# Nanobody variants against a ribosomal subunit interface protein

The target is a ribosomal subunit interface protein from unclassified Betaproteobacteria.

Target sequence: MEPDSIRALIEHQSAELRALFPQITDCHSALEQWSEDGERRHSLWLDIRWPQRQALVSGPALHDAQAAVDAAFRLARERVAPTARA

Starting nanobody, numbered sequentially along the chain: QVQLVESGGGLVQAGGSLRLSCAASRSSLLIFRMGWYRQAPGKQRELVADISLDGSTNYADSVKGRFTIARDNAKNTAYLQMNSLKPEDTAVYYCNAFAGDYVSEDLWGQGTQVTVSS

This is the structural model for those sequences.
Amino acid sequence: MEPDSIRALIEHQSAELRALFPQITDCHSALEQWSEDGERRHSLWLDIRWPQRQALVSGPALHDAQAAVDAAFRLARERVAPTARA
Amino acid sequence: QVQLVESGGGLVQAGGSLRLSCAASRSSLLIFRMGWYRQAPGKQRELVADISLDGSTNYADSVKGRFTIARDNAKNTAYLQMNSLKPEDTAVYYCNAFAGDYVSEDLWGQGTQVTVSS
Repeated sequence: MEPDSIRALIEHQSAELRALFPQITDCHSALEQWSEDGERRHSLWLDIRWPQRQALVSGPALHDAQAAVDAAFRLARERVAPTARA
Repeated sequence: QVQLVESGGGLVQAGGSLRLSCAASRSSLLIFRMGWYRQAPGKQRELVADISLDGSTNYADSVKGRFTIARDNAKNTAYLQMNSLKPEDTAVYYCNAFAGDYVSEDLWGQGTQVTVSS
């Protein structure tokens, strides 16, 4: 997947997350890419903040960049959902 | 631009200690992870230790129990305390930081020499 396409995916997923949980004040992201034993790995980091709280997500290291982004945002939704009622 | 300012290092006797510092200067970016890699002559660069924004740490097996990494998030600064140094620890130590962006770039320091004499 091209870098511009991945950026667009992250922006879209971030917007969806913020729409689902309006209490979110900040969502920062960084996609880490590396090669390990000849195989490409991708992991998306997310720092999601809401009043007096923070969820730092280190998504799974996956071969496919899109899958890594999707997995990280899925974890983010799980982390935010329980605290959204508090 | 974000720059990594490194300090510490030098020559020390085996069994001695050194403390490295790495600060991310003038950064509006969130630094998700900071740490050190090292490279001895003729060898590949290897991870020594890193620390994430939430305080989670990783260490190379060869330094576990001897090295401790910490960070001060308010100052965007990481510290590597190196105890019980061995001649095998002799290398150039490079600070590395992983900063926030949609598609991130690794930041690297210029490196600092650590020499452990027997």

Nothing here is measured: all structures and effects on binding are computed predictions.

## 1. L53->I

The starting design is the first reference. Its L53, in CDR2, rests against target D47 and L56. For the L53->I variant, we'd expect binding to be weaker than the reference's. No reliable bound pose emerges. Isoleucine is just as hydrophobic but branches closer to the backbone, so the cost may lie in shape.

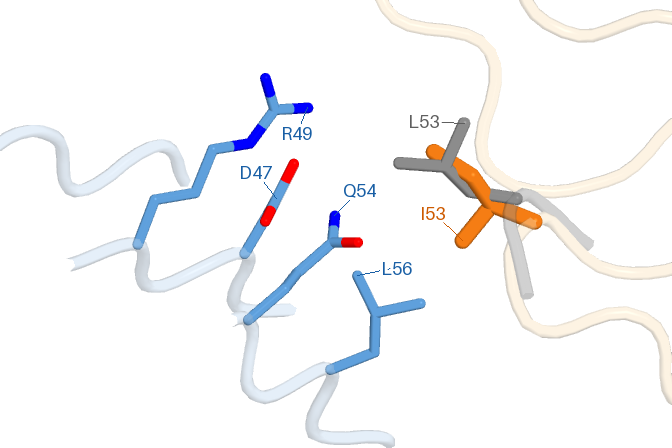
L53->I near target D47 and L56, with the old side chain gray, the new one orange and target residues blue. The close-ups each come from a single predicted structure, whose polar contacts are dashed; the discussion ignores those that don't recur across predictions.

## 2. F32->D

Binder F32, in CDR1, covers target H28, S29, A30, W45, L46, D47 and L56. Computed scoring of F32->D places it below the reference. The binder's placement becomes uncertain. Aspartate probably cannot replace the ring's broad cover of these strands, and it may bring a negative charge near target D47.

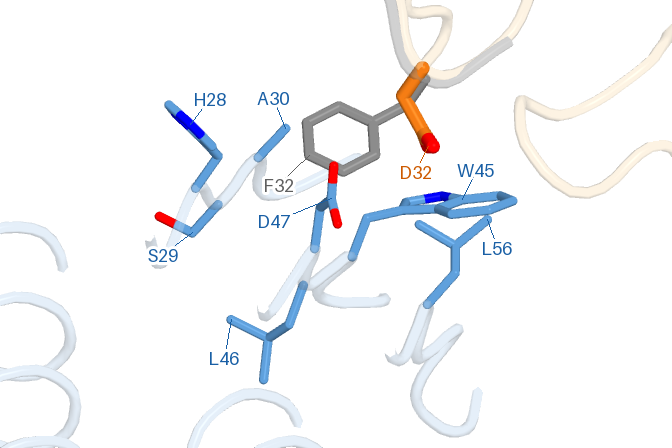
F32->D laid onto the reference pose, with target H28, A30, W45 and D47.

## 3. Y102->Q

Binder Y102, in CDR3, lies against target R7, I10 and E11 and forms a backbone hydrogen bond with target L31. Under Y102->Q, the interface is predicted to weaken. The variant has no dependable pose. A flexible, polar glutamine may suit the surface around target I10 less well than a ring does.

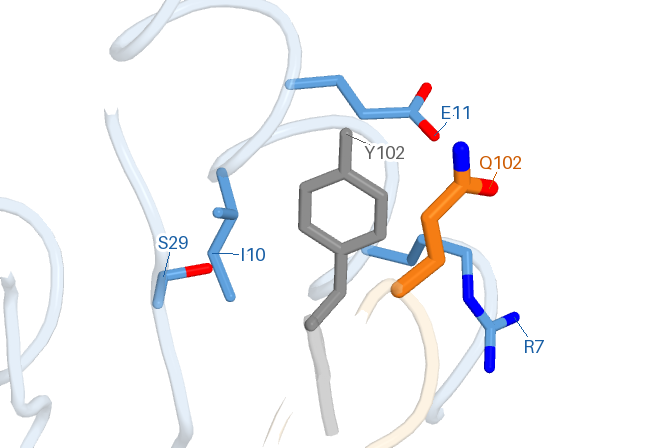
Y102->Q laid onto the reference pose, with target R7, I10 and E11.

## 4. V103->I

Binder V103, in CDR3, contacts I6 on the target helix. For V103->I, we'd expect stronger binding than the reference's. Isoleucine meets target P3 instead, and the backbone hydrogen bond to target S29 passes from binder D101 to Y102. The slightly larger side chain may reseat the loop. This variant becomes the reference.

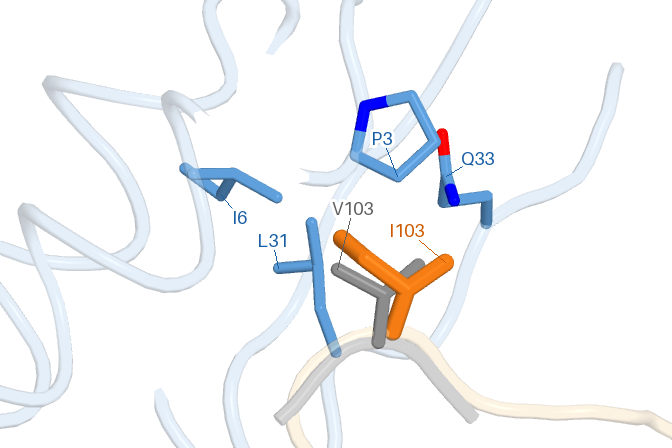
V103->I beside target P3, I6, L31 and Q33.

## 5. F98->K, S104->A and D106->N

All three mutations lie in CDR3. F98 contacts target A30, E32 and W45. S104 hydrogen-bonds to the target L31 backbone through both its own backbone and its side chain, while D106 has no stable partner. Computed scoring places the combination far above the reference.

K98 only grazes target E32, A104 keeps the backbone bond, and N106 stays clear of the target. In CDR1, binder L30 gains target S29, A30 and W45, while binder F32 gives up target H28, S29 and L46. Removing the F98 ring may let CDR1 settle differently, and the added positive charge may suit the acidic residues nearby, but no single mutation can take the credit. All three carry forward into the new reference.

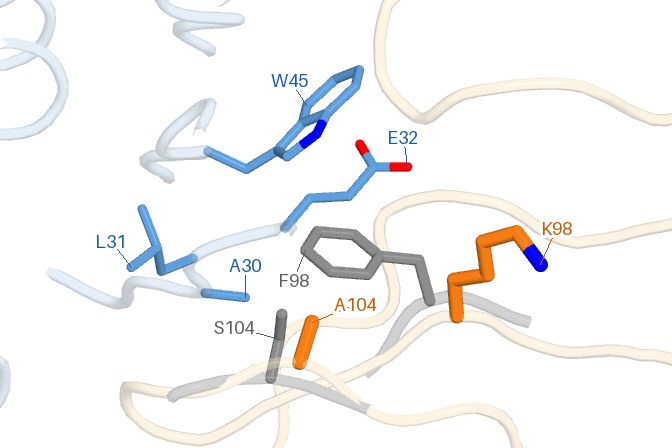
S104->A and F98->K beside target A30, L31, E32 and W45.

## 6. L53->I, D54->Y and K98->R

In CDR2, L53 now contacts target W45 and L56, and D54 contacts W45. Binder K98 skims target E32. Under these three mutations, the predicted interface becomes weaker.

I53 and R98 keep their predecessors' contacts, and Y54 adds target L56 and S58, including a hydrogen bond to the S58 backbone. However, binder R33 loses its salt bridge to target E32, and binder S52 leaves W45. These losses may outweigh the gains, though the responsible mutation is unclear. The reference stands.

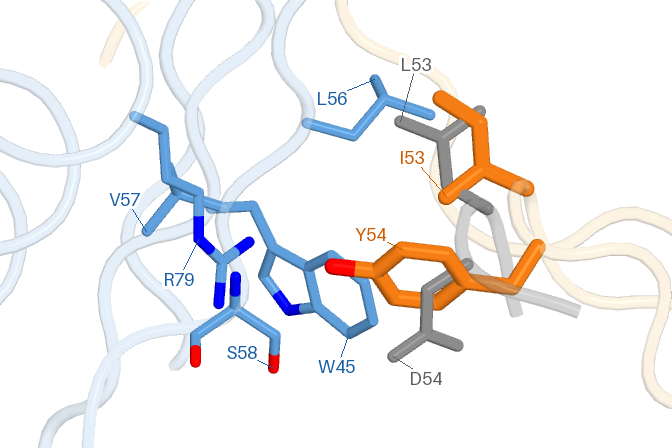
D54->Y and L53->I beside target W45, L56 and S58.

## 7. Y102->P

Binder Y102 rests on target R7, I10 and E11, hydrogen-bonds to E11, and makes backbone bonds with target S29 and L31. For Y102->P, we'd expect binding to be stronger than the reference's.

Proline contacts R7, I10 and S29 and keeps the L31 bond, but loses E11 and the S29 bond. The backbone of binder D101 gains a hydrogen bond to target R7, while binder I103 eases off L31. Proline may stiffen the loop in a useful shape while still offering I10 a nonpolar ring, and glutamine supplies neither feature. The reference now includes P102.

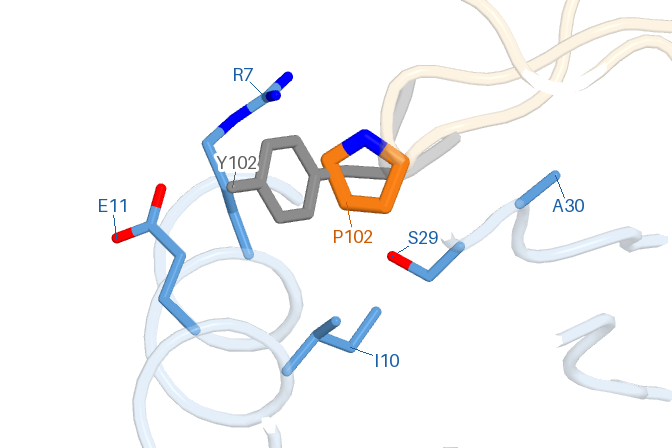
Y102->P beside target R7, I10, E11 and S29.

## 8. L30->I

Binder L30 spans target H28, S29, A30, W45, L46 and D47. Computed scoring of L30->I puts it far below the reference. Isoleucine retains only H28, and new contacts from binder I103 to target L31 and binder A104 to target E32 do not compensate. Leucine's more distant branch point probably lets it reach across both strands.

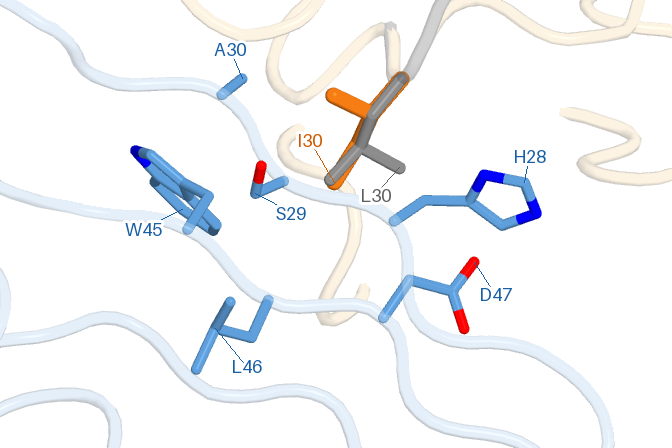
L30->I beside target H28, S29, A30, W45, L46 and D47.

## 9. I103->E

Binder I103 only brushes target I6, R7, L31 and Q33. Under I103->E, the interface is predicted to become much weaker. No trustworthy pose remains. Even a lightly touching position may resist a charge, which would be costly to shield from water beside target I6 and L31.

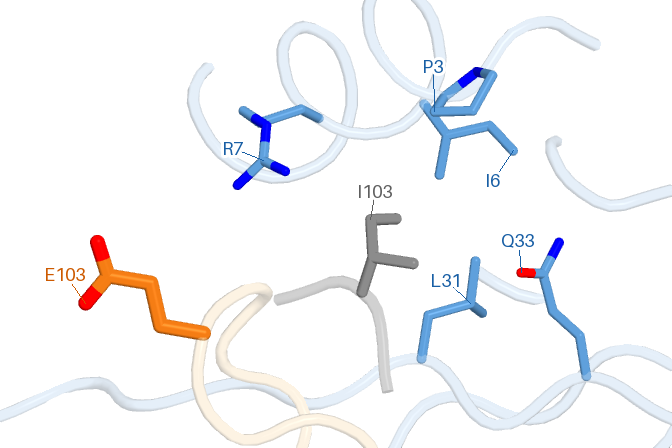
I103->E laid onto the reference pose, with target I6, R7, L31 and Q33.

## 10. D54->Y, P102->Q and A104->Y

Binder D54 leans on target W45, P102 contacts target R7, I10 and S29, and both P102 and A104 make backbone bonds with target L31. For this variant, we'd expect far weaker binding than the reference's. Its pose is unresolved. Glutamine at 102 is also unfavorable alone in the starting design, but either tyrosine could contribute here.

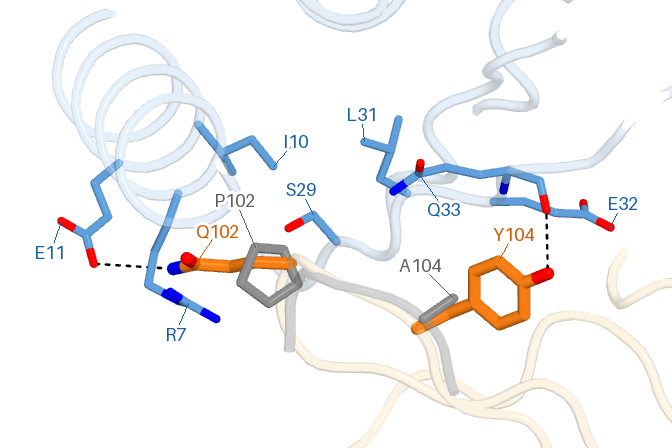
P102->Q and A104->Y beside target R7, I10, L31 and E32.

## 11. L53->Y, D54->K and P102->T

Binder L53 and D54 share target W45, with L53 also reaching L56. Binder P102 sits against target R7, I10 and S29 and bonds to the L31 backbone. Computed scoring ranks the trio far below the reference. The complex cannot be modelled with confidence. Added bulk and reversed charge in CDR2, or lost rigidity in CDR3, could each be responsible.

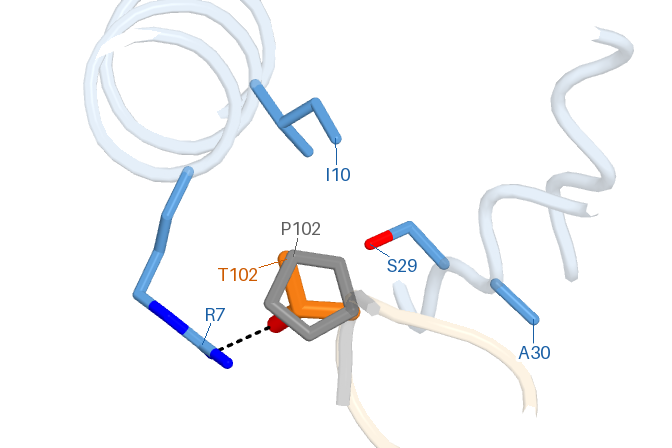
P102->T beside target R7, I10, S29 and A30.

## 12. L53->M, G100->S and I103->E

Binder L53 contacts target W45 and L56. In CDR3, G100 grazes target S29 and A30, and I103 grazes target I6, R7, L31 and Q33. Under these mutations, the modelled interface becomes much weaker. No convincing pose appears. I103->E alone already brings a large predicted loss, so this says little about methionine at 53.

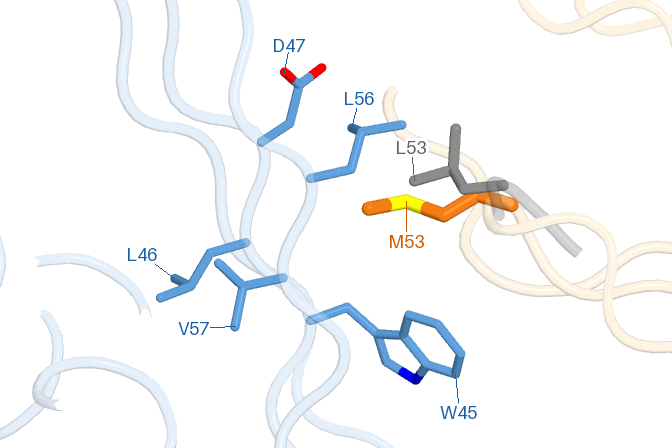
L53->M beside target W45, D47 and L56.

## 13. D54->F, P102->W and I103->G

Binder D54 touches target W45. P102 meets target R7, I10 and S29 and bonds with L31, next to the lightly engaged I103. For this combination, we'd expect binding to be far weaker than the reference's. The docking is uncertain. Losing proline and adding glycine may loosen CDR3, although the two new aromatic side chains could also fit poorly.

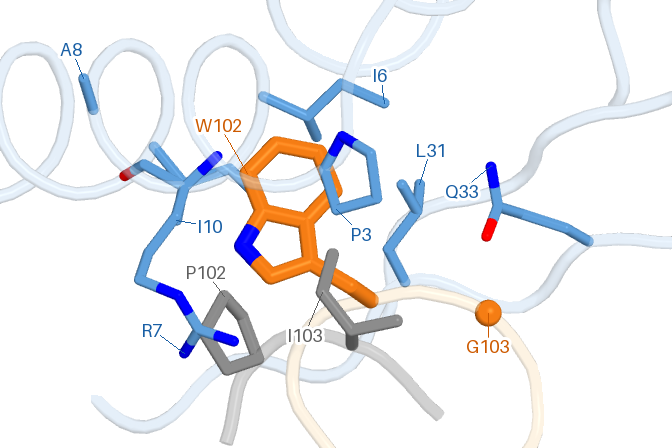
P102->W and I103->G laid onto the reference pose, with target I6, R7, I10 and L31.

## 14. L30->N

Binder L30 lies across target H28 to A30 and W45 to D47. Computed scoring of L30->N places it far below the reference. There is no reliable pose to inspect. Asparagine resembles leucine in shape but is polar. Together with L30->I, this suggests that the site needs both leucine's shape and its hydrophobicity.

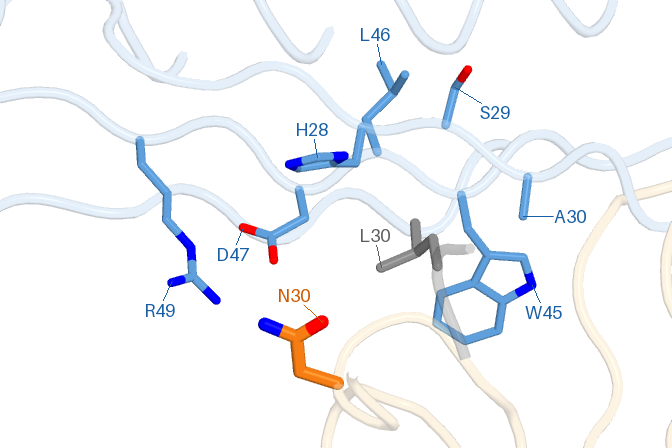
L30->N laid onto the reference pose, with target H28, A30, W45 and D47.

## 15. G100->S

Binder G100 makes only glancing contact with target S29 and A30. Under G100->S, the interface is predicted to weaken greatly. The binder finds no well-defined placement. Such slight contacts do not explain the loss. The loop may need a backbone conformation that favors glycine, or may lack room for a side chain.

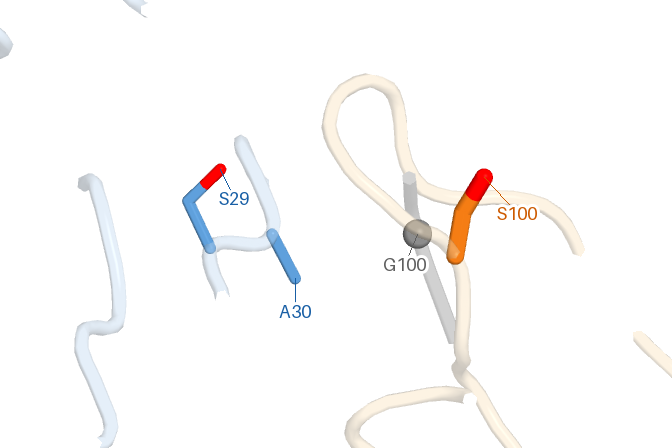
G100->S beside target S29 and A30.

## 16. I103->Y

Binder I103 sits loosely among target I6, R7, L31 and Q33. For I103->Y, we'd expect binding on par with the reference's. Tyrosine contacts target P3, I6, R7 and L31 and hydrogen-bonds to the backbones of P3 and R7. A large, uncharged side chain seems to fit, but the contacts do not explain why it brings no gain. The reference keeps I103.

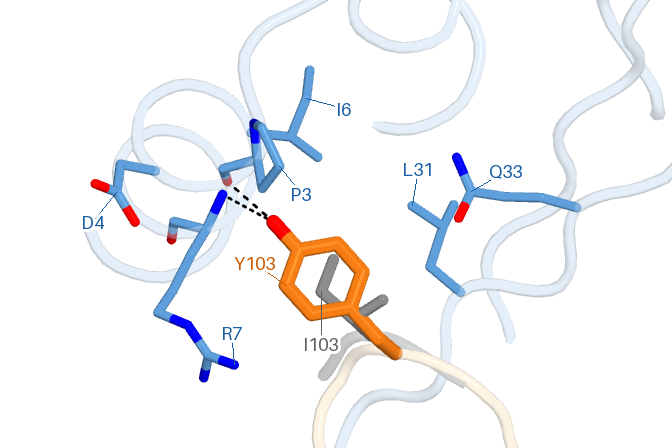
I103->Y beside target P3, I6, R7 and L31.

## What the predictions favor

The best design is variant 7, which carries F98->K, Y102->P, V103->I, S104->A and D106->N. It has a confidently modelled interface and is predicted to bind far better than the starting nanobody.

Final sequence: QVQLVESGGGLVQAGGSLRLSCAASRSSLLIFRMGWYRQAPGKQRELVADISLDGSTNYADSVKGRFTIARDNAKNTAYLQMNSLKPEDTAVYYCNAKAGDPIAENLWGQGTQVTVSS

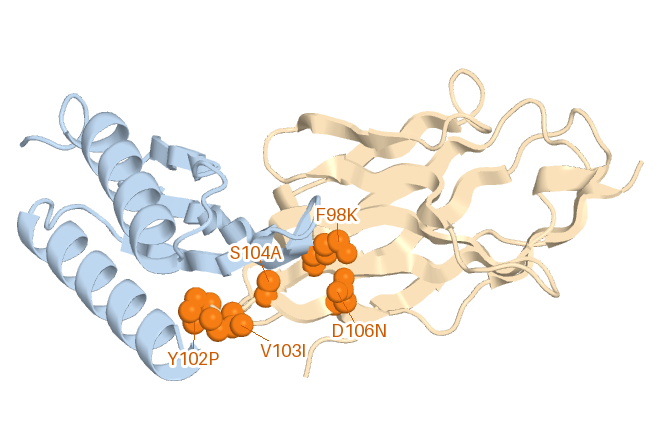
The final complex, with the target pale blue, the binder pale orange and side chains that differ from the start as orange spheres.

On the target's strands, the predictions favor hydrophobic cover around A30, W45 and L56. Binder position 30 prefers leucine, F32 supplies a ring against A30, E32 and W45, and L53 bridges W45 and L56. Binder S52 and D54 also flank W45, while binder R33 provides a positive partner for target E32.

In CDR3, the predictions favor backbone hydrogen bonds from binder 102 and 104 to target L31, and from binder D101 to target R7. Glycine suits position 100, proline suits 102 against the target helix, and isoleucine or tyrosine suits 103. K98, A104 and N106 are supported only as a set.

The substitutions to avoid, by these predictions, are isoleucine at 30 or 53, asparagine at 30, aspartate at 32, serine at 100, glutamine at 102 and glutamate at 103. Extra contacts alone do not ensure stronger predicted binding, and preserving the fit of CDR1 and the shape of CDR3 appears to matter more.